# Designing a minibinder for a Fonsecaea EthD domain-containing protein

The target is an EthD domain-containing protein from Fonsecaea.

Target sequence: MALVRRKASMTPEEYSRHWREVHAPIVSPWLAKHGVLKYRQVHINPDSNKIMNGNAHGGNAHGGTLKVIDKDLGFDGILEVQVPSWESFRKALEDPYYVEVVRPDEQKFFDEKQIVWSLGSDYTGVDGGKALVGVEV

Starting binder sequence: SNFSGMSIEEKEKMIAEMFEMDDEMSLKLAKMYQRVEKTGSKKARKEFKEMKAMLEGMDDMLDDMREELREEMEEMEQ

In silico complex, binder last:
Amino acid sequence: MALVRRKASMTPEEYSRHWREVHAPIVSPWLAKHGVLKYRQVHINPDSNKIMNGNAHGGNAHGGTLKVIDKDLGFDGILEVQVPSWESFRKALEDPYYVEVVRPDEQKFFDEKQIVWSLGSDYTGVDGGKALVGVEV
Amino acid sequence: SNFSGMSIEEKEKMIAEMFEMDDEMSLKLAKMYQRVEKTGSKKARKEFKEMKAMLEGMDDMLDDMREELREEMEEMEQ
Repeated sequence: MALVRRKASMTPEEYSRHWREVHAPIVSPWLAKHGVLKYRQVHINPDSNKIMNGNAHGGNAHGGTLKVIDKDLGFDGILEVQVPSWESFRKALEDPYYVEVVRPDEQKFFDEKQIVWSLGSDYTGVDGGKALVGVEV
Repeated sequence: SNFSGMSIEEKEKMIAEMFEMDDEMSLKLAKMYQRVEKTGSKKARKEFKEMKAMLEGMDDMLDDMREELREEMEEMEQ
């Protein structure tokens, strides 16, 4: 998983369109070739960043008075890649397609210096509107 | 350049048009690489490298144009 910011020279609309309509077709076959299980993009609404981080006037998100924050602390997106192993992802990055095609395209719309990577595992409690776990009655 | 003499609205329109062409070229570049992989052709690799260099030049020009416009708009807001 990575938290990403758009390149400062792009509008939010240009960033989201390029990521969805250009970058996704470029990377999806390559990720699938290397055994990636899921590739997901979360396009974060700039107004939602302000509301959720207390950039809206009058408070914060913890149920008290919201605080006004005078810095842009939000991200523009979440990149989720689910892999069967770290080795599978490493092999994808060793494919010449990554350095020749994928990385140059990323540099057009991501601010590479502000990417925050995190490695973790997921756990799903509800899927398709159905509880997958619960307490016995 | 012709860009610096434009109004903000004209600059925004020009950048949007160039960005759409850049997007089309980016998709084409990926297809050209697939042809290089499939054929192993020296000619296909040469064509890929030429398109890649052209796209890199366009990307640099777009970055410069967007930065100039962003700075101009910030000055107007002060």

All structures here are computer models, so every effect on binding is a prediction rather than a measurement.

## Contacts around the target's K7 and E100

The first mutant combines F48T and D63N in the binder's second helix, and it ranks far lower than the starting design, our baseline. The binder's F48 rests against the target's E100 and V101, a contact the smaller threonine gives up. Neutral N63 loses aspartate's salt bridge to the target's K7. Contacts also disappear at unchanged positions, so the cost is hard to assign.

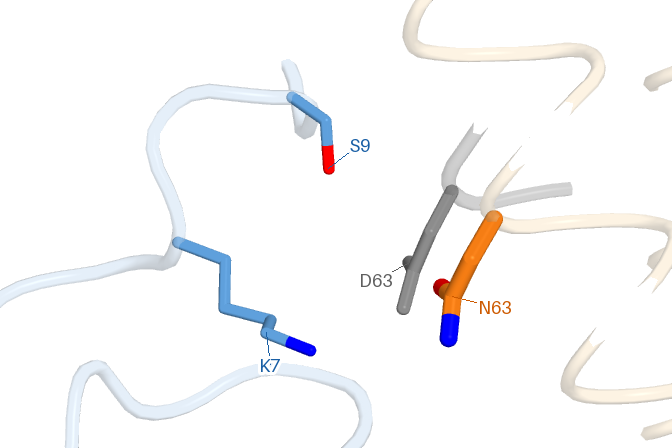
D63N near the target's K7 and S9, with the old side chain gray, the new one orange and target residues blue. Only one of the repeated predictions is pictured each time, with dashes for its possible hydrogen bonds; only those that persist from model to model count as bonds in the text.

Next come A30S and K52F, which the calculation strongly disfavors. A30, in the first helix, only grazes the target's I26, Y97 and V101. K52, in the second, forms a salt bridge with the target's E100 and a hydrogen bond to its backbone, and phenylalanine's ring can make neither. The mutant has no reliable placement on the target, leaving its new contacts unknown.

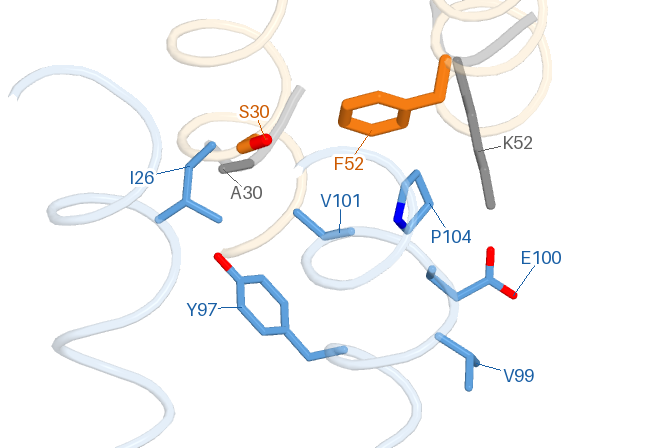
K52F and A30S laid onto the baseline pose, near the target's I26, Y97, E100 and V101.

## Binder position 19 and the target's M10, E14 and H18

F19Y with F48M is expected to reduce affinity. In the first helix, F19 lies against the target's M10, E14 and H18; tyrosine keeps M10 and E14 but loses H18. M48 only brushes the target's E100. Packing thins at both sites, apparently outweighing a new hydrogen bond from the binder's Y33 to the backbone of the target's Y97.

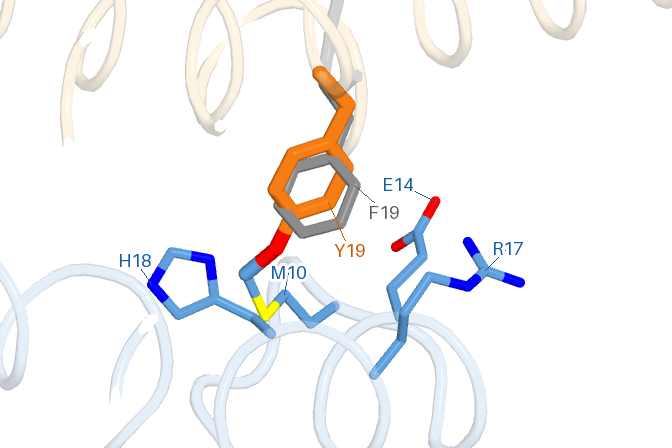
F19Y beside the target's M10, E14, R17 and H18.

The pairing of F19H and D22Y also ranks lower. Of phenylalanine's target partners, H19 retains only E14. The binder's Y22 touches and hydrogen-bonds to the target's K108, but lacks the charge for aspartate's salt bridge. The binder's D23 and S26 also lose their bonds to the target's R17 and K108, respectively.

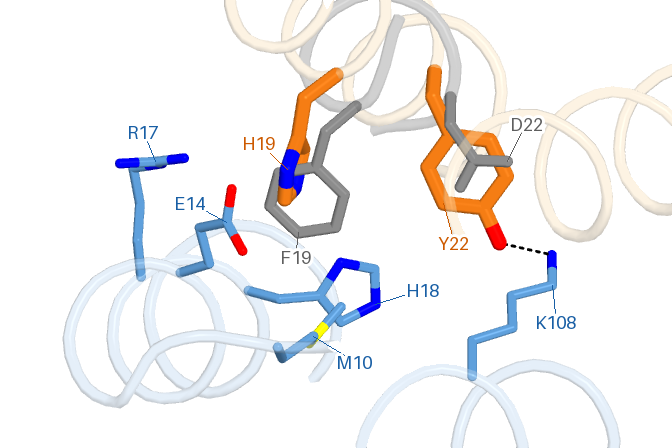
F19H and D22Y with the target's M10, E14, H18 and K108.

With F19R and D59E, predicted affinity is about unchanged, and the baseline stays. R19 touches only the target's M10. In the second helix, E59 still leans against the target's K108 but drops aspartate's salt bridge. The binder's D63 gains a hydrogen bond to the target's S9, which may compensate. An aromatic ring at 19 seems dispensable.

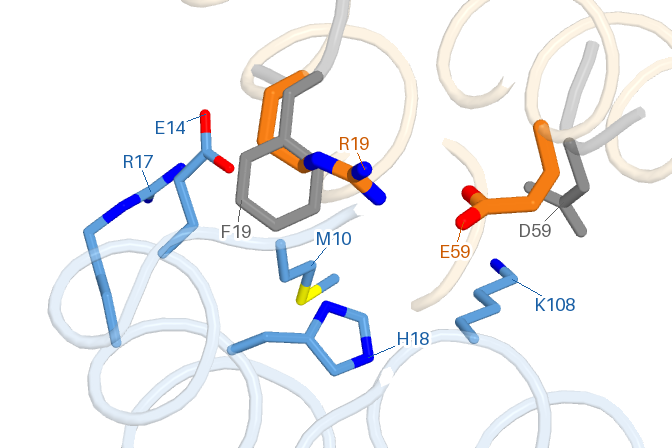
F19R and D59E with the target's M10, E14, H18 and K108.

## Around the target's K108 and Y97

A mutant carrying S26D and R70L ranks much lower. The binder's S26 hydrogen-bonds to the target's K108, while R70, in the second helix, just reaches the target's A8. Aspartate might seem a natural partner for lysine, but it adds charge near the target's acidic D105. That explanation is tentative, because the model cannot settle on a bound arrangement.

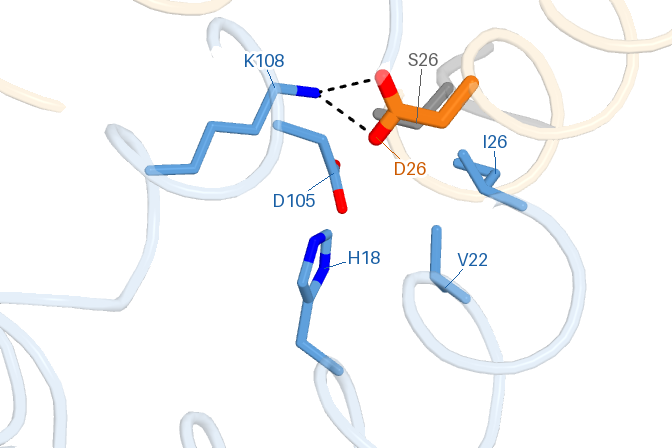
S26D among the target's H18, V22, I26, D105 and K108.

A30Q plus L55F is expected to reduce affinity sharply. Both enlarge a side chain facing the target: A30 sits near its I26, Y97 and V101, and L55 lies against its K108. No trustworthy complex emerges. Crowding is possible, although position 30 may need alanine in particular, since the mutant with little serine also fared poorly.

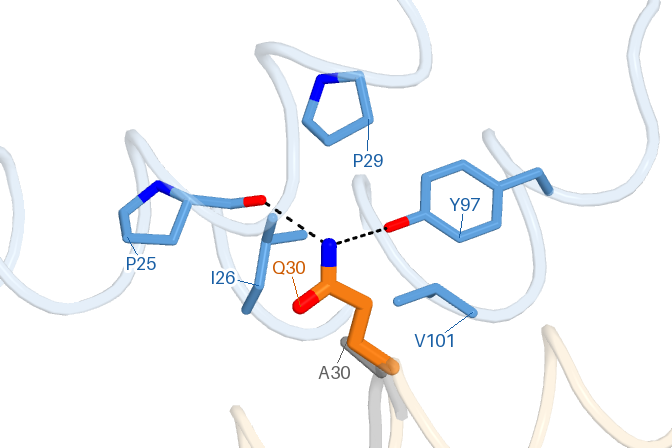
A30Q near the target's P25, I26, Y97 and V101.

The calculation is roughly indifferent to Y33H with A44D, so neither is kept. The binder's Y33 spreads across the target's P96, Y97, E100 and V101. The smaller histidine loses P96 but adds a hydrogen bond to E100. The binder's R45 takes over the E100 salt bridge from K52, suggesting an even exchange. Position 44 stays clear of the target.

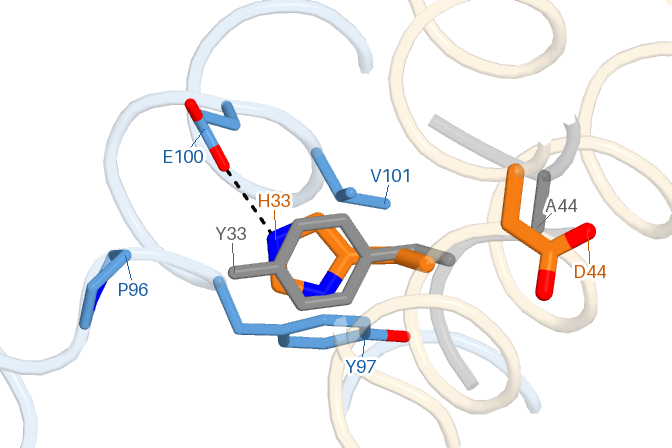
Y33H and A44D with the target's P96, Y97, E100 and V101.

Y33L together with D59W is heavily disfavored. Leucine removes the flat, polar ring that covers the target's P96, Y97, E100 and V101. Tryptophan puts a bulky neutral group where aspartate pairs with the target's K108. Either could matter, and the mutant's placement is too uncertain to say which.

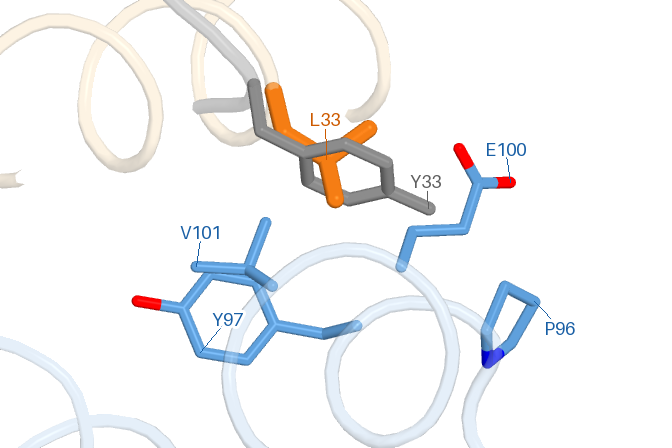
Y33L beside the target's P96, Y97, E100 and V101.

## The second helix, from the target's E100 to its S9 loop

Combining F48I and R66Y gives a far lower rank. The binder's R66 lies along the target's S9 and M10 and forms a salt bridge with E14, which tyrosine cannot reproduce. Isoleucine meanwhile removes the ring that meets the target's E100 and V101. The model finds no dependable binding position.

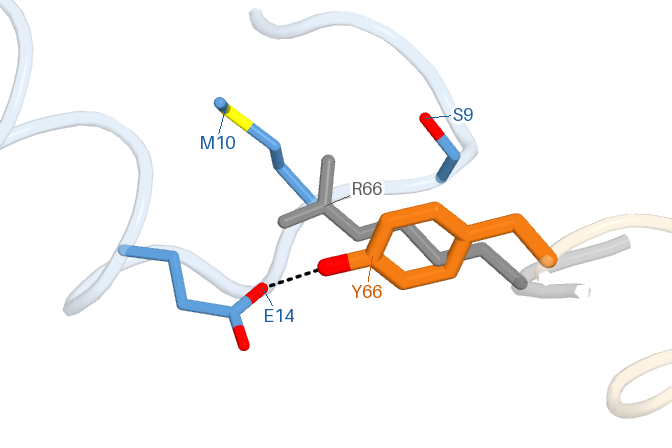
R66Y near the target's S9, M10 and E14.

K52L with D59E is predicted to weaken binding greatly. L52 merely skims the target's E100 and P104, losing lysine's salt bridge and backbone hydrogen bond, and the binder shifts. E59 keeps both its packing and its salt bridge with the target's K108. Since D59E was tolerated earlier, K52L is the likelier cause.

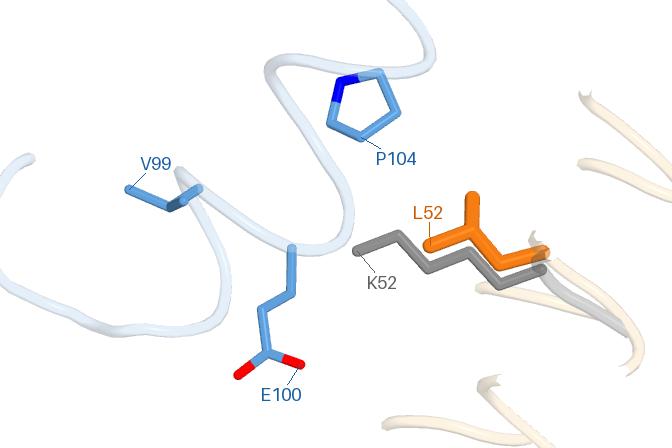
K52L near the target's V99, E100 and P104.

F19M and F48I together rank about level with the baseline, which stays in place. M19 only grazes the target's E14 and R17, and I48 makes no lasting contact. The binder's D63 gains a hydrogen bond to the target's S9, but the contacts hardly explain such tolerance. The result does point to R66Y as the larger problem in the earlier F48I mutant.

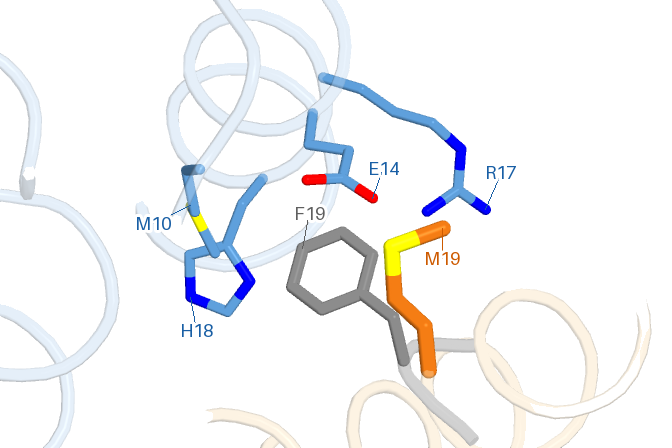
F19M beside the target's M10, E14, R17 and H18.

D63Q with R70V makes little difference to the calculation and is not retained. Q63 trades the salt bridge with the target's K7 for contact with S9, while V70 gives up a faint touch on A8. The binder's R66 gains a hydrogen bond to the S9 backbone. Contacts with this part of the target's loop can apparently stand in for the K7 bridge.

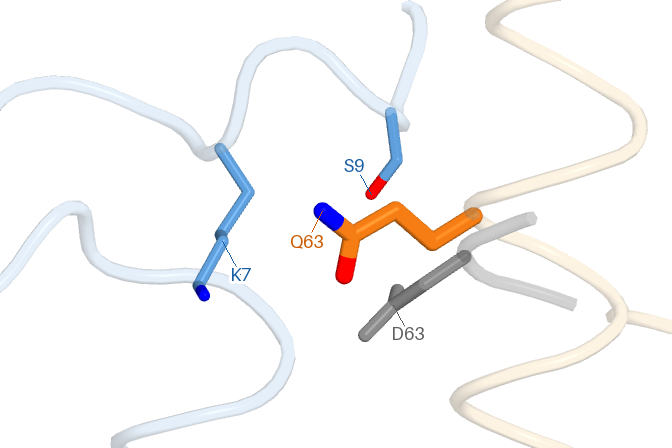
D63Q near the target's K7 and S9.

For S26A and R66M, expected affinity falls steeply. Alanine lacks the hydroxyl that bonds to the target's K108. Methionine keeps a long side chain but has no charge to pair with the target's E14. The complex cannot be modeled with confidence, as with the earlier substitutions at each position, so their separate roles remain unresolved.

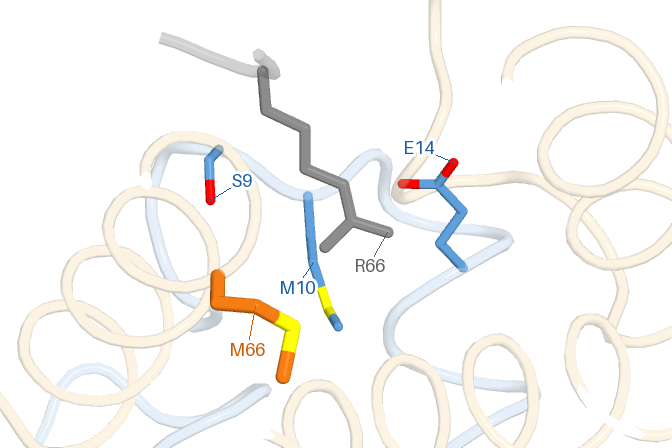
R66M laid onto the baseline pose, near the target's S9, M10 and E14.

The mutant with D63E and E67I ranks higher and becomes the new baseline. The longer E63 hydrogen-bonds to the target's S9 instead of pairing with K7. I67 lightly touches S9, where glutamate had no lasting contact. The binder's R70 now bonds to the backbone of the target's A8, and R45 pairs with the target's E100, although D23 loses its bridge to the target's R17. A better fit along the loop plausibly accounts for the gain.

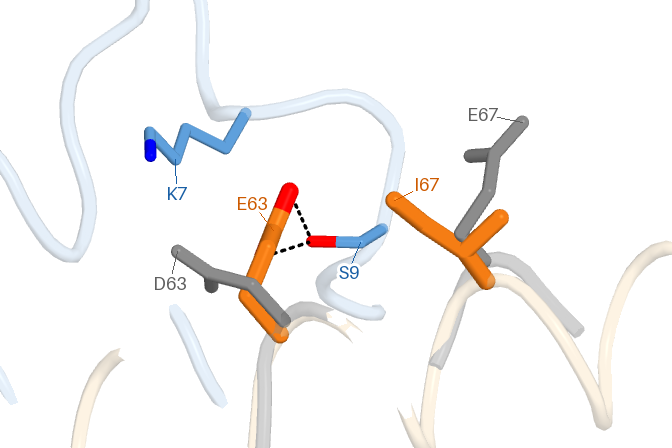
D63E and E67I beside the target's K7 and S9.

## Along the target's helices, from H18 to E100

On this baseline, F19K with L27W is expected to enhance affinity, and both are carried forward. The binder's L27 touched the target's V22 and P25; the larger tryptophan lies against E21 and V22 and hydrogen-bonds to their backbone. K19 contacts and hydrogen-bonds to the target's H18, despite the like charge of R17 nearby. The binder's D23 swaps its H18 bond for a restored R17 salt bridge. Both new side chains combine packing with hydrogen bonding, and neither can claim the gain alone.

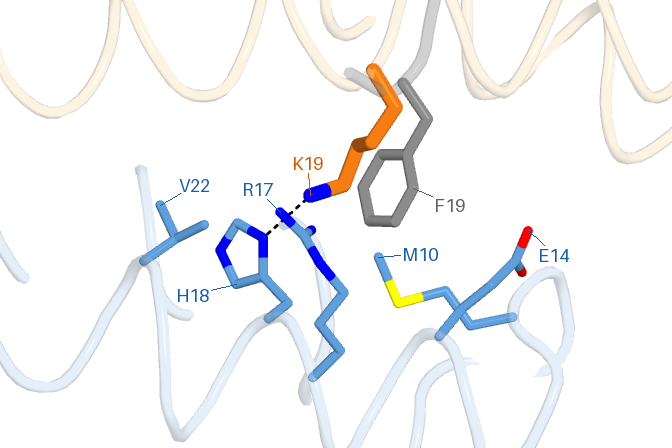
F19K among the target's M10, E14, R17, H18 and V22.

Adding E12R and Y33H drops the design far below the new baseline. The binder's E12 has no stable target partner, while histidine shrinks the ring covering the target's P96, Y97, E100 and V101. No credible bound arrangement is found. Y33H was tolerated before, so the charge reversal or the changed background may be responsible; the contacts do not say.

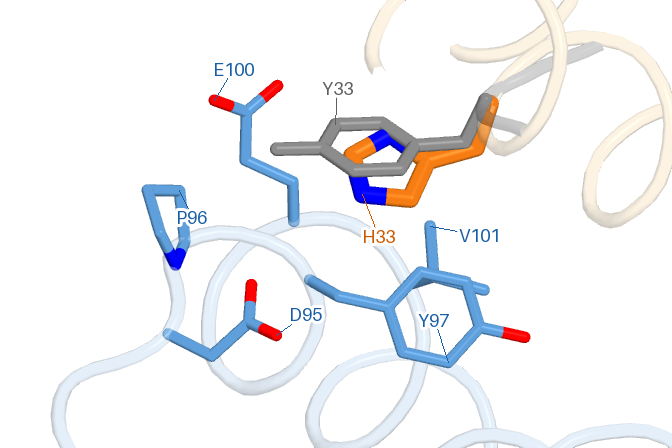
Y33H laid onto the baseline pose, near the target's P96, Y97, E100 and V101.

The calculation comes down strongly against K19H with F48W. H19 touches the target's E14 and gives up lysine's hold on H18, while W48 keeps the target's E100 but loses V101. The binder's W27 also loses its bond to the target's E21 and its packing with V22. New contacts with the target's H18 and Y97 elsewhere apparently do not compensate.

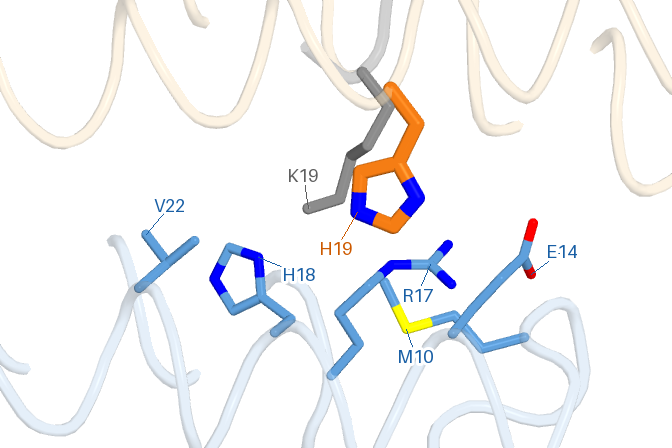
K19H beside the target's M10, E14, R17, H18 and V22.

A30E paired with K52N ranks much lower. In this baseline the binder's A30 nestles against the target's I26, so glutamate would bring bulk and charge to a nonpolar contact. Asparagine may be too short to preserve lysine's packing and backbone hydrogen bond at the target's E100. Both ideas are inferences, as the binder has no convincing placement.

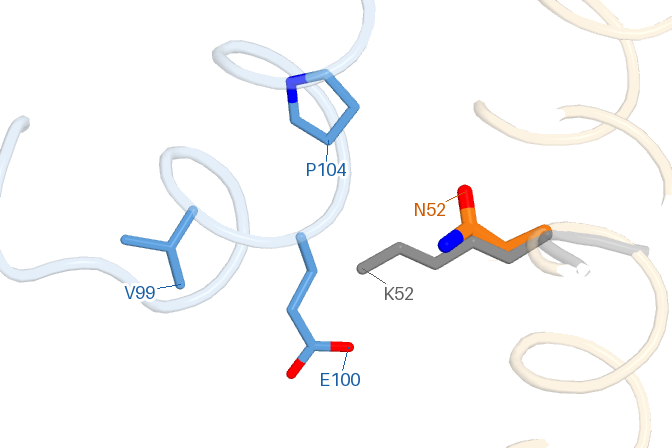
K52N laid onto the baseline pose, near the target's V99, E100 and P104.

## The whole interface

The best design carries F19K, L27W, D63E and E67I. It ranks far higher than the start, and its interface is predicted with confidence.

Final binder sequence: SNFSGMSIEEKEKMIAEMKEMDDEMSWKLAKMYQRVEKTGSKKARKEFKEMKAMLEGMDDMLEDMRIELREEMEEMEQ

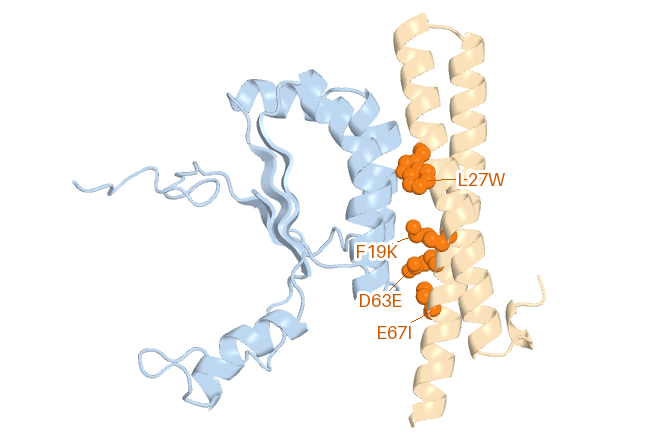
The final complex, with the target pale blue, the binder pale orange and the side chains changed from the start as orange spheres.

Because substitutions came in pairs, the preferences of single positions are inferred. On the first helix, the predictions favor long, polar K19 at the target's H18 together with large W27 against its E21 and V22, while acidic D23 pairs with its R17. Small, nonpolar A30 suits the target's I26, and aromatic Y33 covers its P96, Y97, E100 and V101. The target's K108 is best served by acidic D22 and D59 and the hydroxyl of S26.

On the second helix, they favor long, basic side chains: R45 and K52 at the target's E100, and R66 at its E14. E63 with I67 suits the target's S9, with R70 bonding to the loop backbone. F48 adds packing at the target's E100 and V101, though one mutant does without it.

The predictions argue against replacing the binder's S26, A30, K52 or R66, since every mutant that does so ranks far lower. They also discourage histidine at 19, and added bulk that costs a salt bridge. What they favor on this target is packing that comes with hydrogen bonds, including bonds to its backbone.